Stepwise Substitutions in a Nanobody Modelled Against an ArsR-Family Transcriptional Regulator from Peptococcus

Target, an ArsR-family transcriptional regulator from Peptococcus (possibly one domain of it): MDKGQPAAGKGWDHLPGDQDLAALTTLFKVLGDPTRVRILWTLAQGQCCVVHIAEALGMSQSAISHQLRVLKGARLVKSTRDGRNRVYALDDDHVAQIFRQGLAHIMER

Starting binder, a nanobody numbered sequentially from its first residue: QVQLQESGGGLVQPGGSLRLSCAASGSLRIYVGFGWYRQPPGKQREWVATIIAFDLTNYADSVKGRFAISRDNAKNTVYLQMNDLKPEDTAVYYCNAKGWNGESWGQGTQVTVSS

A model of the two together, with the target as the first chain:
Amino acid sequence: MDKGQPAAGKGWDHLPGDQDLAALTTLFKVLGDPTRVRILWTLAQGQCCVVHIAEALGMSQSAISHQLRVLKGARLVKSTRDGRNRVYALDDDHVAQIFRQGLAHIMER
Amino acid sequence: QVQLQESGGGLVQPGGSLRLSCAASGSLRIYVGFGWYRQPPGKQREWVATIIAFDLTNYADSVKGRFAISRDNAKNTVYLQMNDLKPEDTAVYYCNAKGWNGESWGQGTQVTVSS
Repeated sequence: MDKGQPAAGKGWDHLPGDQDLAALTTLFKVLGDPTRVRILWTLAQGQCCVVHIAEALGMSQSAISHQLRVLKGARLVKSTRDGRNRVYALDDDHVAQIFRQGLAHIMER
Repeated sequence: QVQLQESGGGLVQPGGSLRLSCAASGSLRIYVGFGWYRQPPGKQREWVATIIAFDLTNYADSVKGRFAISRDNAKNTVYLQMNDLKPEDTAVYYCNAKGWNGESWGQGTQVTVSS
């Protein structure tokens, strides 16, 4: 029980403040867009470059690049280099689990 | 437009196993998901299994526990592992790729389960 115990009086006293609530709200607002959901769905199936995302969605590369900047700013996606190409993926395991749980929930119906 | 080609069908005894393959001419990642359908002799085509993002899967009740859909993105291939096959599983099996703007179908592969 040693590791992960909150410091005396601090663990439960550090409930989300206004900044944390605003950040969480922004996260869900960024997720709440049909185009961004489709990009995230594509990336949930593997890392992908702008060209292939644009092809998958039937959109211009400039429109997809814009959406990826929004997603990256919200820390929903990350980019890395693969040779000369920039590839995108879901930002981390927390983002993947949030999206996975959402997909699993709607598929239960 | 992706082209899908099924393979792995054949004649098998009841209780046997087959693995169907569906080779895609392009990357699997650009699709919404993939499915297997089958058309038994003299019947309408029916859904068998679906795989989507995060390899989330779903199955028709008649095949649940016996069939497993999977994919290998590196090989651009979707699979259907069919175990404990029954005569009722006899059908032409079709691979389906659902995209954001349409879908593609393979030509089908025959599976016959007979003594």

The structures here are predicted, and each label of favorable or unfavorable binding rests on how a predicted interface scored, not on any measurement.

Step 1. The substitution was Val32Ala, in CDR1 of the starting nanobody. Val32 made a backbone hydrogen bond to the target's Trp41 and also rested its side chain on that residue. The change was computed to be favorable, by a plain margin, and Ala32 entered the template. The smaller residue kept both contacts with Trp41. Elsewhere, the binder's Trp100 in CDR3 gained contact with target Leu57, while Ala53 lost Trp41 and Phe54 lost Leu90. Alanine may simply have relieved crowding beside Trp41, but the contacts, some gained and some lost, do not settle the matter.

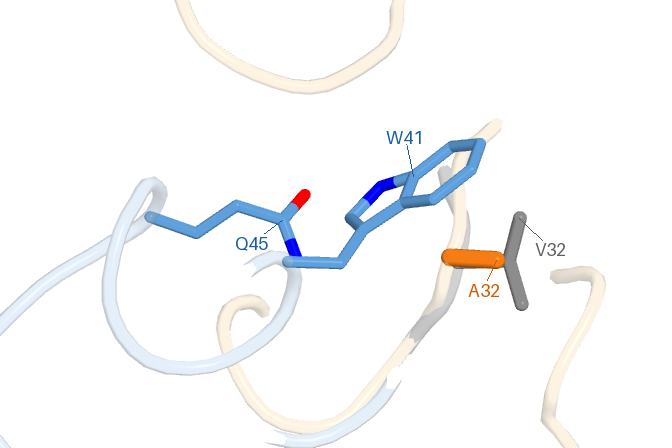
Close-up of Val32Ala, with the old side chain in gray, the new one in orange and target residues Trp41 and Gln45 in blue. The close-ups each come from a single predicted structure, whose polar contacts are dashed; the discussion ignores those that don't recur across predictions.

Step 2. Two neighboring CDR1 residues were replaced together, Ile30Met and Tyr31Lys. Ile30 lay against the target's Ala56, and Tyr31 held Gln45 through a backbone hydrogen bond. Computed binding was unfavorable for the pair, so the template stayed as it was. Met30 actually reached more of the target, touching His52 and Glu55 as well as Ala56, and Lys31 kept the backbone bond to Gln45. The binder's Trp100 lost its contact with Ala56, though Ala53 regained Trp41. The contact changes do not explain the poorer prediction, and the two substitutions cannot be separated here.

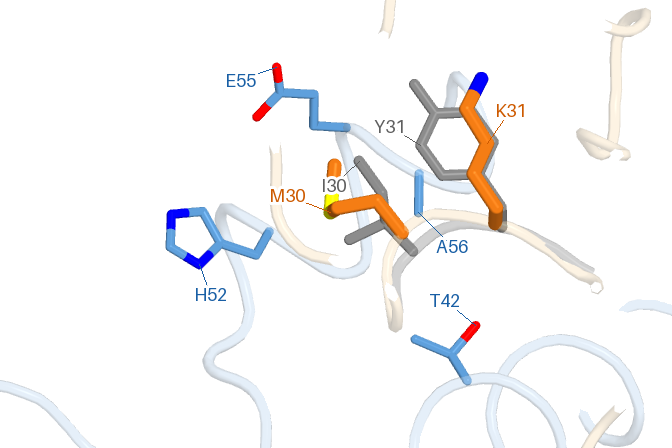
Close-up of Ile30Met and Tyr31Lys, with target residues Thr42, His52, Glu55 and Ala56.

Step 3. Ile52Leu in CDR2 was combined with Asn101Ala in CDR3. Ile52 sat against the target's Trp41 and Met107, whereas Asn101 only grazed a patch formed by Glu55, Ala56, Leu57 and Gly58. The combination was computed to be unfavorable and was not carried forward. Leu52 held the same two target residues as isoleucine had, while Ala101 was left brushing Ala56 alone. Phe54 of the binder also lost Leu103. One plausible reading is that the shorter side chain at 101 gave up what little coverage asparagine provided, although the change at 52 could have contributed too.

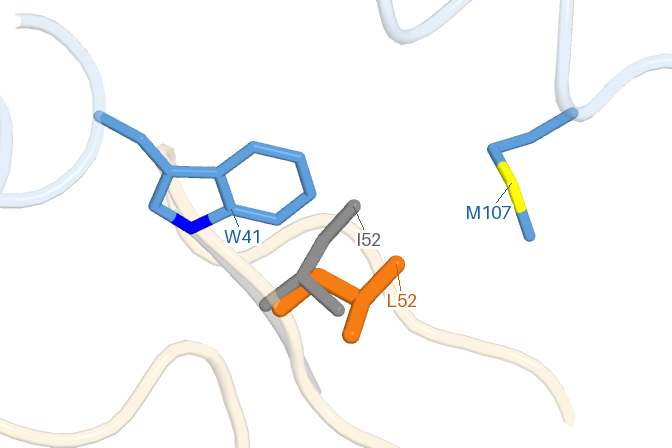
Close-up of Ile52Leu, with target residues Trp41 and Met107.

Step 4. Phe54Asp was a single substitution in CDR2. The phenylalanine was surrounded by the target's Ala44, Ala96, Phe99, Arg100 and Leu103, a largely nonpolar setting with one basic residue. Aspartate in its place was computed to be strongly unfavorable, and Phe54 remained in the template. The model could not place Asp54 with any confidence, so no new contacts can be described. Aspartate is small and charged, and the likely reason is that it cannot replace the nonpolar bulk of phenylalanine among these residues, even with Arg100 nearby to offer an opposite charge.

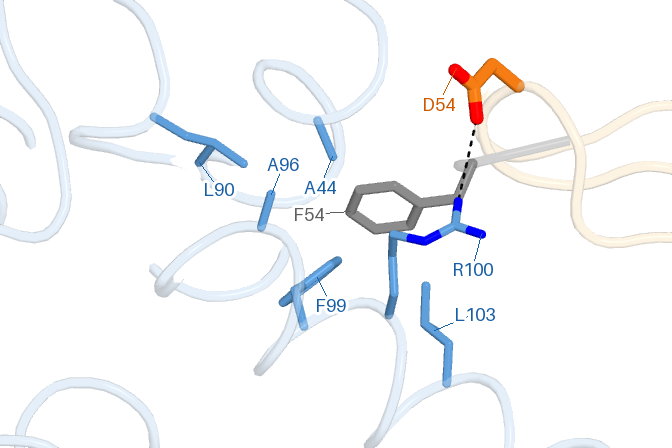
Close-up of Phe54Asp, with target residues Ala44, Leu90, Ala96, Phe99, Arg100 and Leu103.

Step 5. Here Phe54Tyr was paired with Thr57Ser, both in CDR2. Phe54 had the same surroundings as before, namely target residues Ala44, Ala96, Phe99, Arg100 and Leu103, and Thr57 made only a glancing contact with Met107. The model rated this pair as strongly unfavorable, and the template was unchanged. Neither new residue settled into a reliable position. Tyrosine keeps the aromatic ring but adds a polar hydroxyl, which may be poorly suited to such nonpolar surroundings. That remains an inference, since Thr57Ser was present as well.

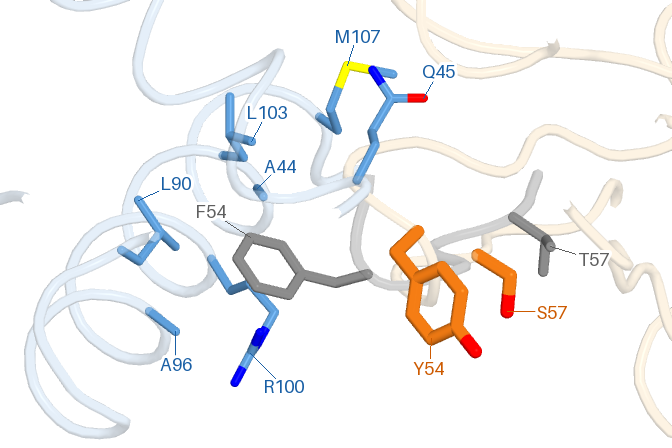
Close-up of Phe54Tyr and Thr57Ser, with target residues Ala44, Gln45, Leu90, Ala96, Arg100, Leu103 and Met107.

Step 6. The substitutions were Arg29Tyr in CDR1 and Ala53Ile in CDR2. Arg29 lay along the target's Gln45 and Gly46, with a backbone hydrogen bond to Gln45 and a side-chain hydrogen bond to the backbone of Gln47. Ala53 touched only Gln45. Together the changes were computed to be favorable, and both were carried into the template. Tyr29 turned to a different set of target residues, resting on Cys48, His52 and Ala56 and hydrogen-bonding to Glu55. Ile53 spread over Trp41, Ala44, Gln45, Phe99 and Leu103. Greater nonpolar contact from isoleucine is a reasonable explanation, but tyrosine's new contacts may have mattered as much.

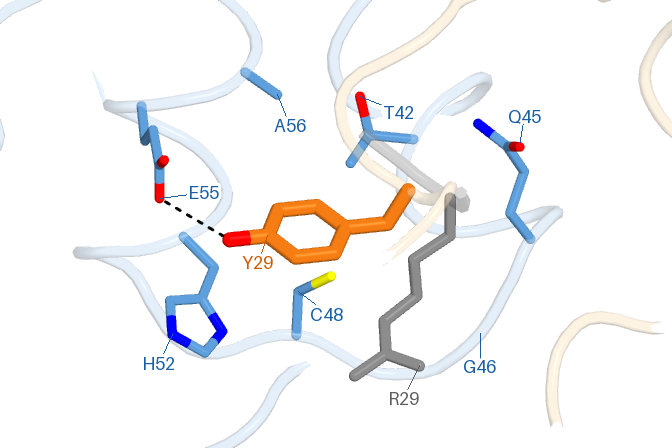
Close-up of Arg29Tyr, with target residues Thr42, Gln45, Gly46, Cys48, His52, Glu55 and Ala56.

Step 7. Asn58Trp was tried alone, near the end of CDR2. Asn58 had no steady contact with the target. The computed effect was neutral, neither favorable nor unfavorable to any clear degree, and asparagine was retained. Trp58 did find the target, lying against Met107, but the binder's Ile52 lost its own contact with that same methionine. The large aromatic side chain therefore seems to have taken over a contact rather than added one, which would fit the lack of net change.

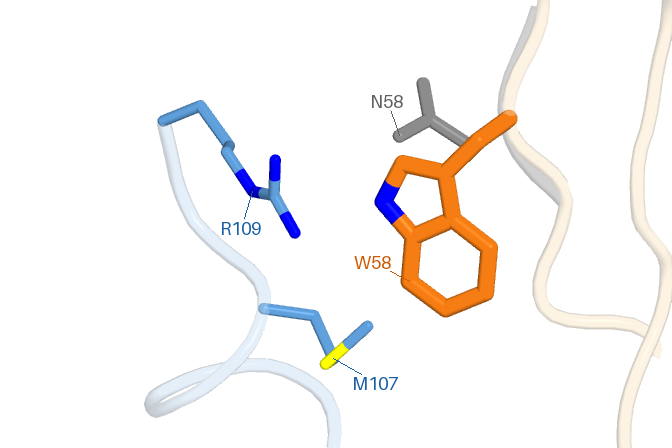
Close-up of Asn58Trp, with target residues Met107 and Arg109.

Step 8. Ile53Pro in CDR2 was joined by Asn101His in CDR3. In the template, Ile53 covered the target's Trp41, Ala44, Gln45, Phe99 and Leu103, while Asn101 skimmed Ala56, Leu57 and Gly58. This pair was computed to be unfavorable, and neither residue was kept. Pro53 still met Trp41, Ala44 and Gln45 but no longer reached Phe99 or Leu103, and His101 touched the target as lightly as asparagine had. Ile52 lost Leu103 and Met107. A new salt bridge between the binder's Asp55 and the target's Arg100 did not rescue the prediction. Lost nonpolar contact around positions 52 and 53 is the likeliest cause.

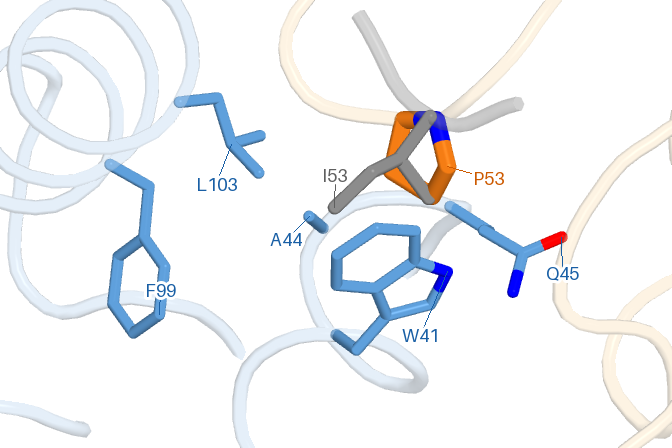
Close-up of Ile53Pro, with target residues Trp41, Ala44, Gln45, Phe99 and Leu103.

Step 9. Tyr31Ile in CDR1 was made together with Asn101Met in CDR3. Tyr31 contributed a backbone hydrogen bond to the target's Gln45, and Asn101 had only faint contact with Ala56, Leu57 and Gly58. The two substitutions were computed to be strongly favorable as a pair, and both joined the template. Ile31 preserved the backbone bond. Met101 now rested firmly on Leu57 and Gly58, and Tyr29 gained contact with Glu55 while losing Cys48. The framework residue Arg71 gave up its hydrogen bond to Gln45. A longer, nonpolar side chain beside Leu57 plausibly helped, though the share due to Ile31 is unknown.

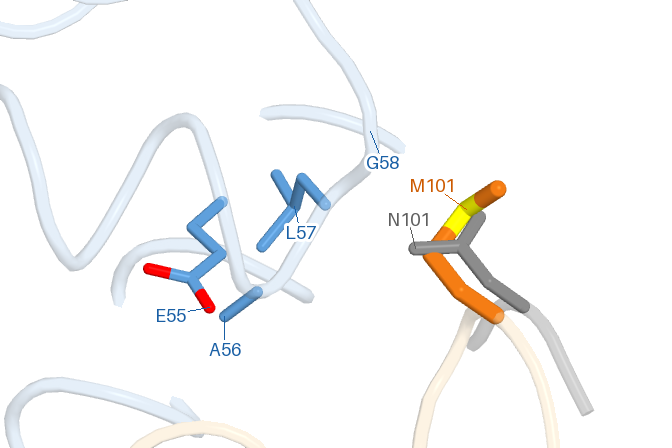
Close-up of Asn101Met, with target residues Glu55, Ala56, Leu57 and Gly58.

Step 10. Phe54Leu was tested on its own in CDR2. Phe54 was then in contact with the target's Ala44, Ala96, Phe99 and Arg100. Leucine was computed to be unfavorable at this position, and phenylalanine stayed. Leu54 remained against Phe99 and Arg100 and formed a backbone hydrogen bond to Arg100, but contact with both alanines disappeared. Leucine is nonpolar yet smaller than phenylalanine and not aromatic, so it probably filled the space less completely, a loss that the added hydrogen bond did not make good.

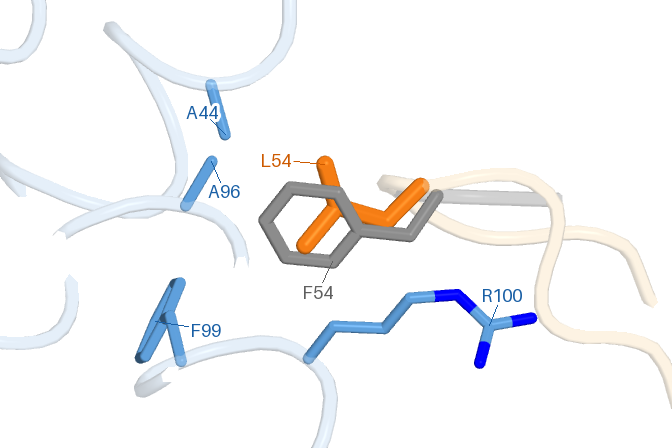
Close-up of Phe54Leu, with target residues Ala44, Ala96, Phe99 and Arg100.

Step 11. Two substitutions were combined, Ile31Leu in CDR1 and Leu56Tyr in CDR2. Ile31 bonded to the target's Gln45 through its backbone, and Leu56 nestled against Leu103, Ala104 and Met107. Computation found the combination unfavorable, leaving the template untouched. Leu31 kept the backbone bond. Tyr56 gained a side-chain hydrogen bond to the backbone of Arg100 and contact with Arg100 itself, and it held on to Leu103 and Ala104 but not Met107. Phe54 also lost Ala96. Perhaps the bulkier, more polar tyrosine disturbed the nonpolar contacts nearby, but the effect of Ile31Leu was not isolated.

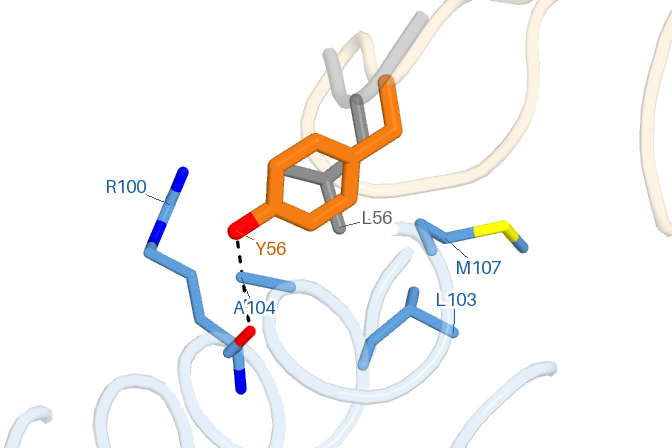
Close-up of Leu56Tyr, with target residues Arg100, Leu103, Ala104 and Met107.

Step 12. Phe54Met and Thr57Ile were introduced together in CDR2. Phe54 contacted the target's Ala44, Ala96, Phe99 and Arg100, and Thr57 brushed Met107. The outcome was computed to be unfavorable, so both original residues stayed in the template. Met54 retained Ala96, Phe99 and Arg100 and added a backbone hydrogen bond to Arg100, but it no longer met Ala44. Ile57 touched Met107 as lightly as threonine had. The lack of an aromatic ring at 54 offers a likely explanation, with the caution that two residues had changed.

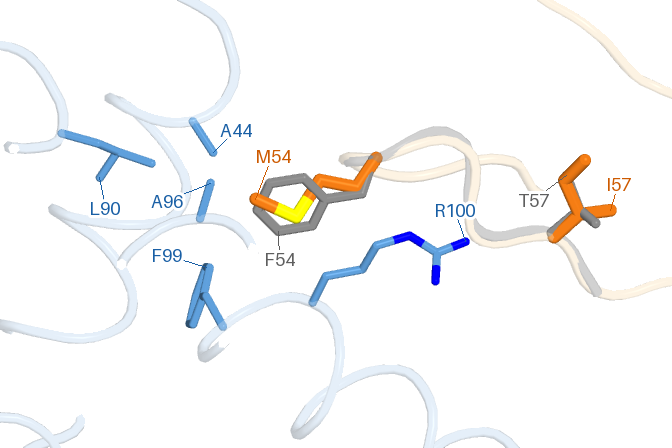
Close-up of Phe54Met and Thr57Ile, with target residues Ala44, Leu90, Ala96, Phe99 and Arg100.

Step 13. Asn58Tyr was a lone substitution in CDR2. Asn58 made slight contact with the target's Met107. With tyrosine, predicted binding was about the same, neither favorable nor unfavorable, and the template kept its asparagine. Tyr58 lay squarely against Met107, while Ile52 of the binder lost that contact. As far as the contacts show, one nonpolar partner for Met107 was exchanged for another, which may be why the larger side chain brought no computed gain.

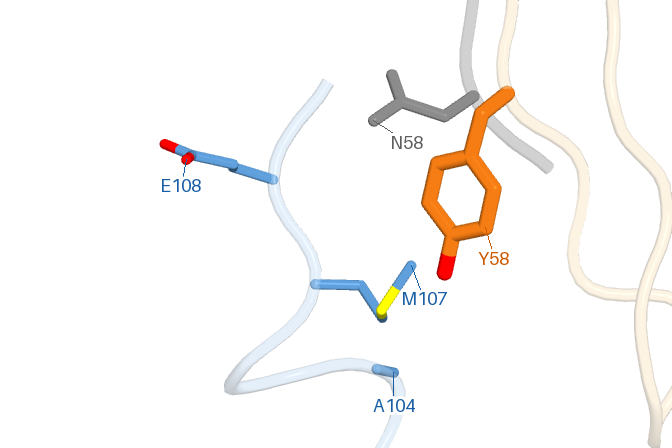
Close-up of Asn58Tyr, with target residues Ala104, Met107 and Glu108.

Step 14. Phe54Val was tried alone in CDR2. The phenylalanine was in touch with the target's Ala44, Ala96, Phe99 and Arg100. Valine was computed to be strongly unfavorable, and Phe54 was retained. Val54 met only Ala96 and Arg100, with a backbone hydrogen bond to Arg100, and it lost Ala44 and Phe99. Leu56 picked up contact with Arg100. Valine is nonpolar but much smaller than phenylalanine, so the missing bulk probably accounts for most of the predicted loss.

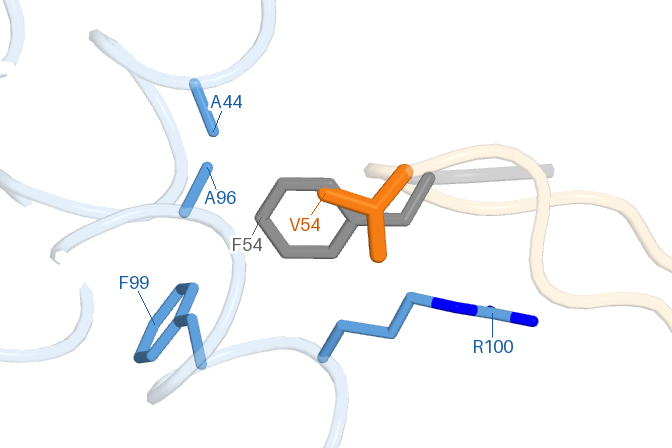
Close-up of Phe54Val, with target residues Ala44, Ala96, Phe99 and Arg100.

Step 15. Ile53Ala in CDR2 accompanied Met101His in CDR3. Ile53 covered the target's Trp41, Ala44, Gln45, Phe99 and Leu103, and Met101 sat on Leu57 and Gly58. The pair was computed to be unfavorable, and the template kept both of its residues. Ala53 managed only light touches on Trp41, Ala44, Gln45 and Leu103. His101 stayed against Leu57 and gained a side-chain hydrogen bond to its backbone, but contact with Gly58 was gone. The loss of nonpolar surface at 53 is a likely contributor, though the histidine cannot be excluded.

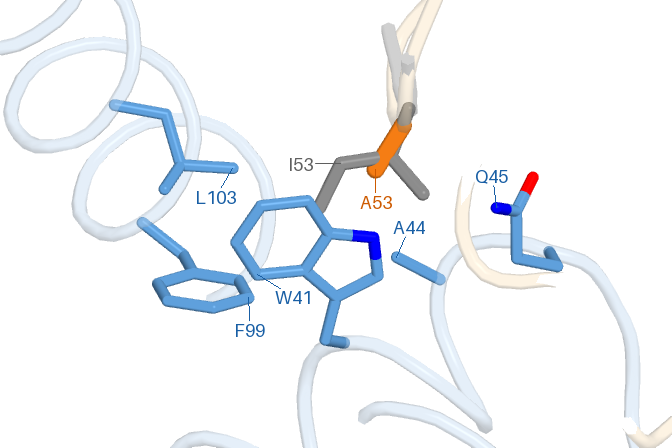
Close-up of Ile53Ala, with target residues Trp41, Ala44, Gln45, Phe99 and Leu103.

Step 16. Ile31Val was examined by itself in CDR1. Ile31 had a single recorded contact, the backbone hydrogen bond to the target's Gln45. The change was computed to be neutral, and isoleucine stayed in the template. Val31 made the same backbone bond. Because that bond does not come from the side chain, trimming isoleucine to the similar but slightly smaller valine would be expected to matter little.

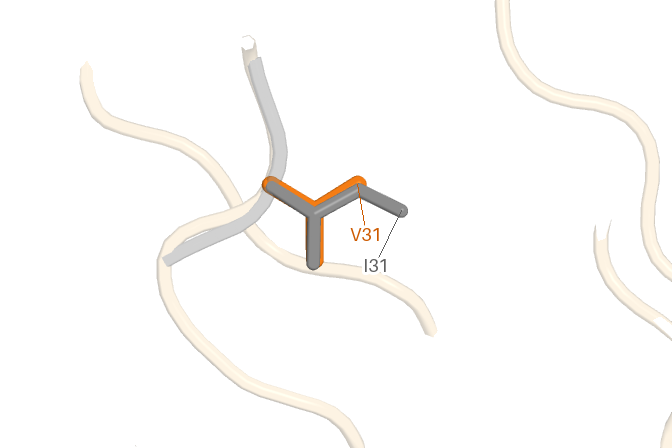
Close-up of Ile31Val, where no target residue is close enough to be drawn.

Step 17. Tyr29Trp in CDR1 was combined with Ile52Val in CDR2. Tyr29 rested on the target's His52 and Glu55 and hydrogen-bonded to Glu55, while Ile52 lay against Trp41, Leu103 and Met107. Together they were computed to be neutral, and the template was not altered. Trp29 reproduced every contact of the tyrosine, including the hydrogen bond. Val52 kept Trp41 and Met107 but missed Leu103. Both replacements resemble the originals in character, one aromatic and the other nonpolar, which probably explains the small net effect, although opposing effects could also have cancelled.

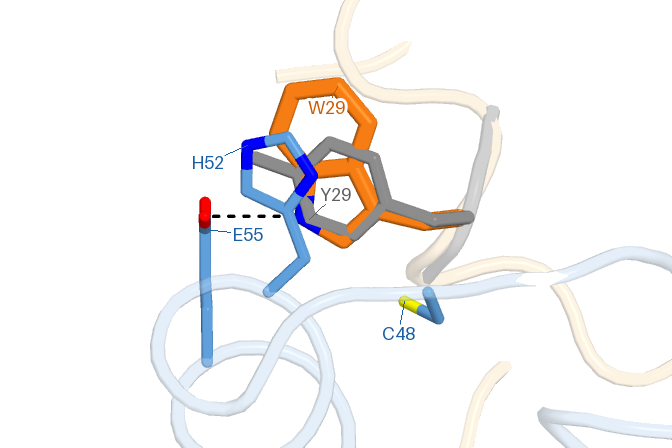
Close-up of Tyr29Trp, with target residues Cys48, His52 and Glu55.

Step 18. Ile52Gly and Asn58Arg were made together in CDR2. Ile52 lay on the target's Trp41, Leu103 and Met107, and Asn58 made slight contact with Met107. The computed result was unfavorable, and neither substitution was adopted. Gly52 had no lasting contact with the target, while Arg58 came to rest on Met107. Glycine has no side chain with which to cover Trp41 and Leu103, and the arginine's contact evidently did not compensate in the model. How much each change cost is not known.

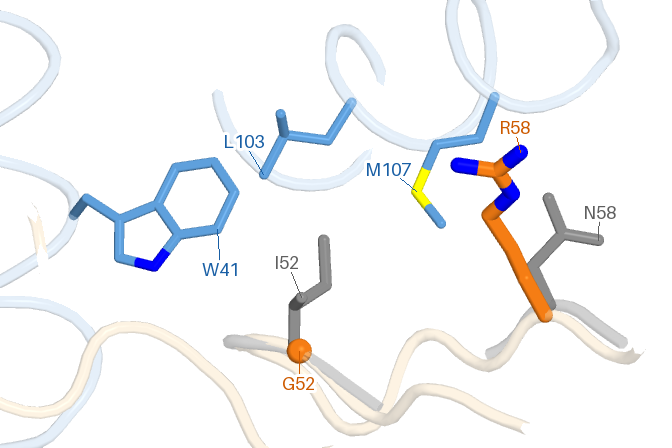
Close-up of Ile52Gly and Asn58Arg, with target residues Trp41, Leu103 and Met107.

Step 19. Tyr29Glu and Ile31Leu were introduced together in CDR1. Tyr29 touched the target's His52 and Glu55 and formed a hydrogen bond with Glu55, and Ile31 supplied its backbone bond to Gln45. This pair was computed to be unfavorable and was not carried forward. Glu29 still lay against His52 but brought a second negative charge close to the target's Glu55. Leu31 kept the backbone bond. Repulsion between the two like charges is the natural inference, with some doubt left by the accompanying change at 31.

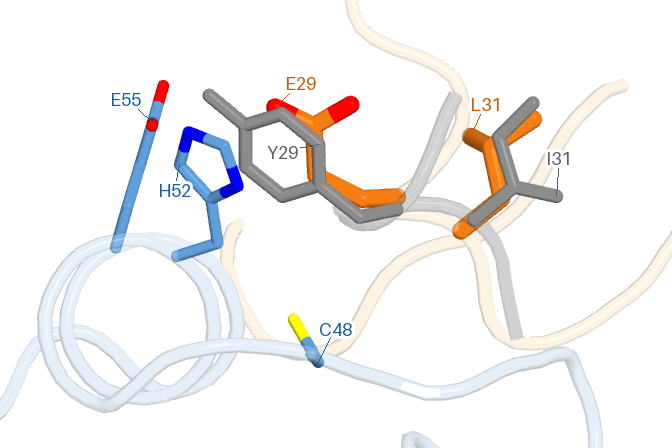
Close-up of Tyr29Glu and Ile31Leu, with target residues Cys48, His52 and Glu55.

The best design overall was the template that emerged from step 9. It differs from the starting nanobody by Arg29Tyr, Tyr31Ile, Val32Ala, Ala53Ile and Asn101Met, and it was computed to be strongly favorable relative to that start.

Final design: QVQLQESGGGLVQPGGSLRLSCAASGSLYIIAGFGWYRQPPGKQREWVATIIIFDLTNYADSVKGRFAISRDNAKNTVYLQMNDLKPEDTAVYYCNAKGWMGESWGQGTQVTVSS

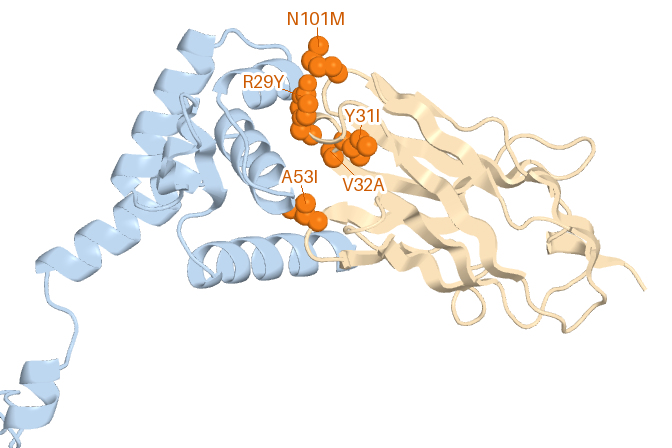
The whole final complex, with the target in pale blue, the binder in pale orange and the side chains that differ from the start shown as orange spheres.

What this target wants from a binder, as far as the predictions show, is a mostly nonpolar surface centered on CDR2. The clearest preference is for phenylalanine at position 54, against the target's Ala44, Ala96, Phe99 and Arg100. Leucine and valine, each tested alone, were computed to be unfavorable, valine strongly so, as was aspartate. Methionine and tyrosine also fared poorly there, though each came with a change at 57. The predictions therefore favor a large aromatic side chain without added polarity or charge.

Beside it, position 53 appears to want isoleucine, which spans Trp41 to Leu103; proline and alanine were both poorer, but always alongside a change at 101. Position 52 seems to need a branched nonpolar side chain. Valine was tolerated in a pair, whereas pairs containing leucine or glycine were unfavorable. Leucine at 56 suits Leu103, Ala104 and Met107, and the one tyrosine tried there, also in a pair, did not improve matters. Position 58 gained nothing from tryptophan or tyrosine, so filling it is a low priority.

In CDR1, an aromatic residue at 29 that can hydrogen-bond to Glu55 is favored, and an acidic one is best avoided. Position 31 works through its backbone, and isoleucine and valine were equivalent there. Alanine at 32 was favorable on its own beside Trp41. In CDR3, methionine at 101 is a promising partner for Leu57 and Gly58, although its benefit was never separated from that of Ile31. Trp100, which contacts Arg38, Trp41 and Leu57, was never varied, so keeping it is prudent rather than proven. Finally, extra hydrogen bonds or a new salt bridge did not offset lost nonpolar contact in these models, which favor preserving that contact first.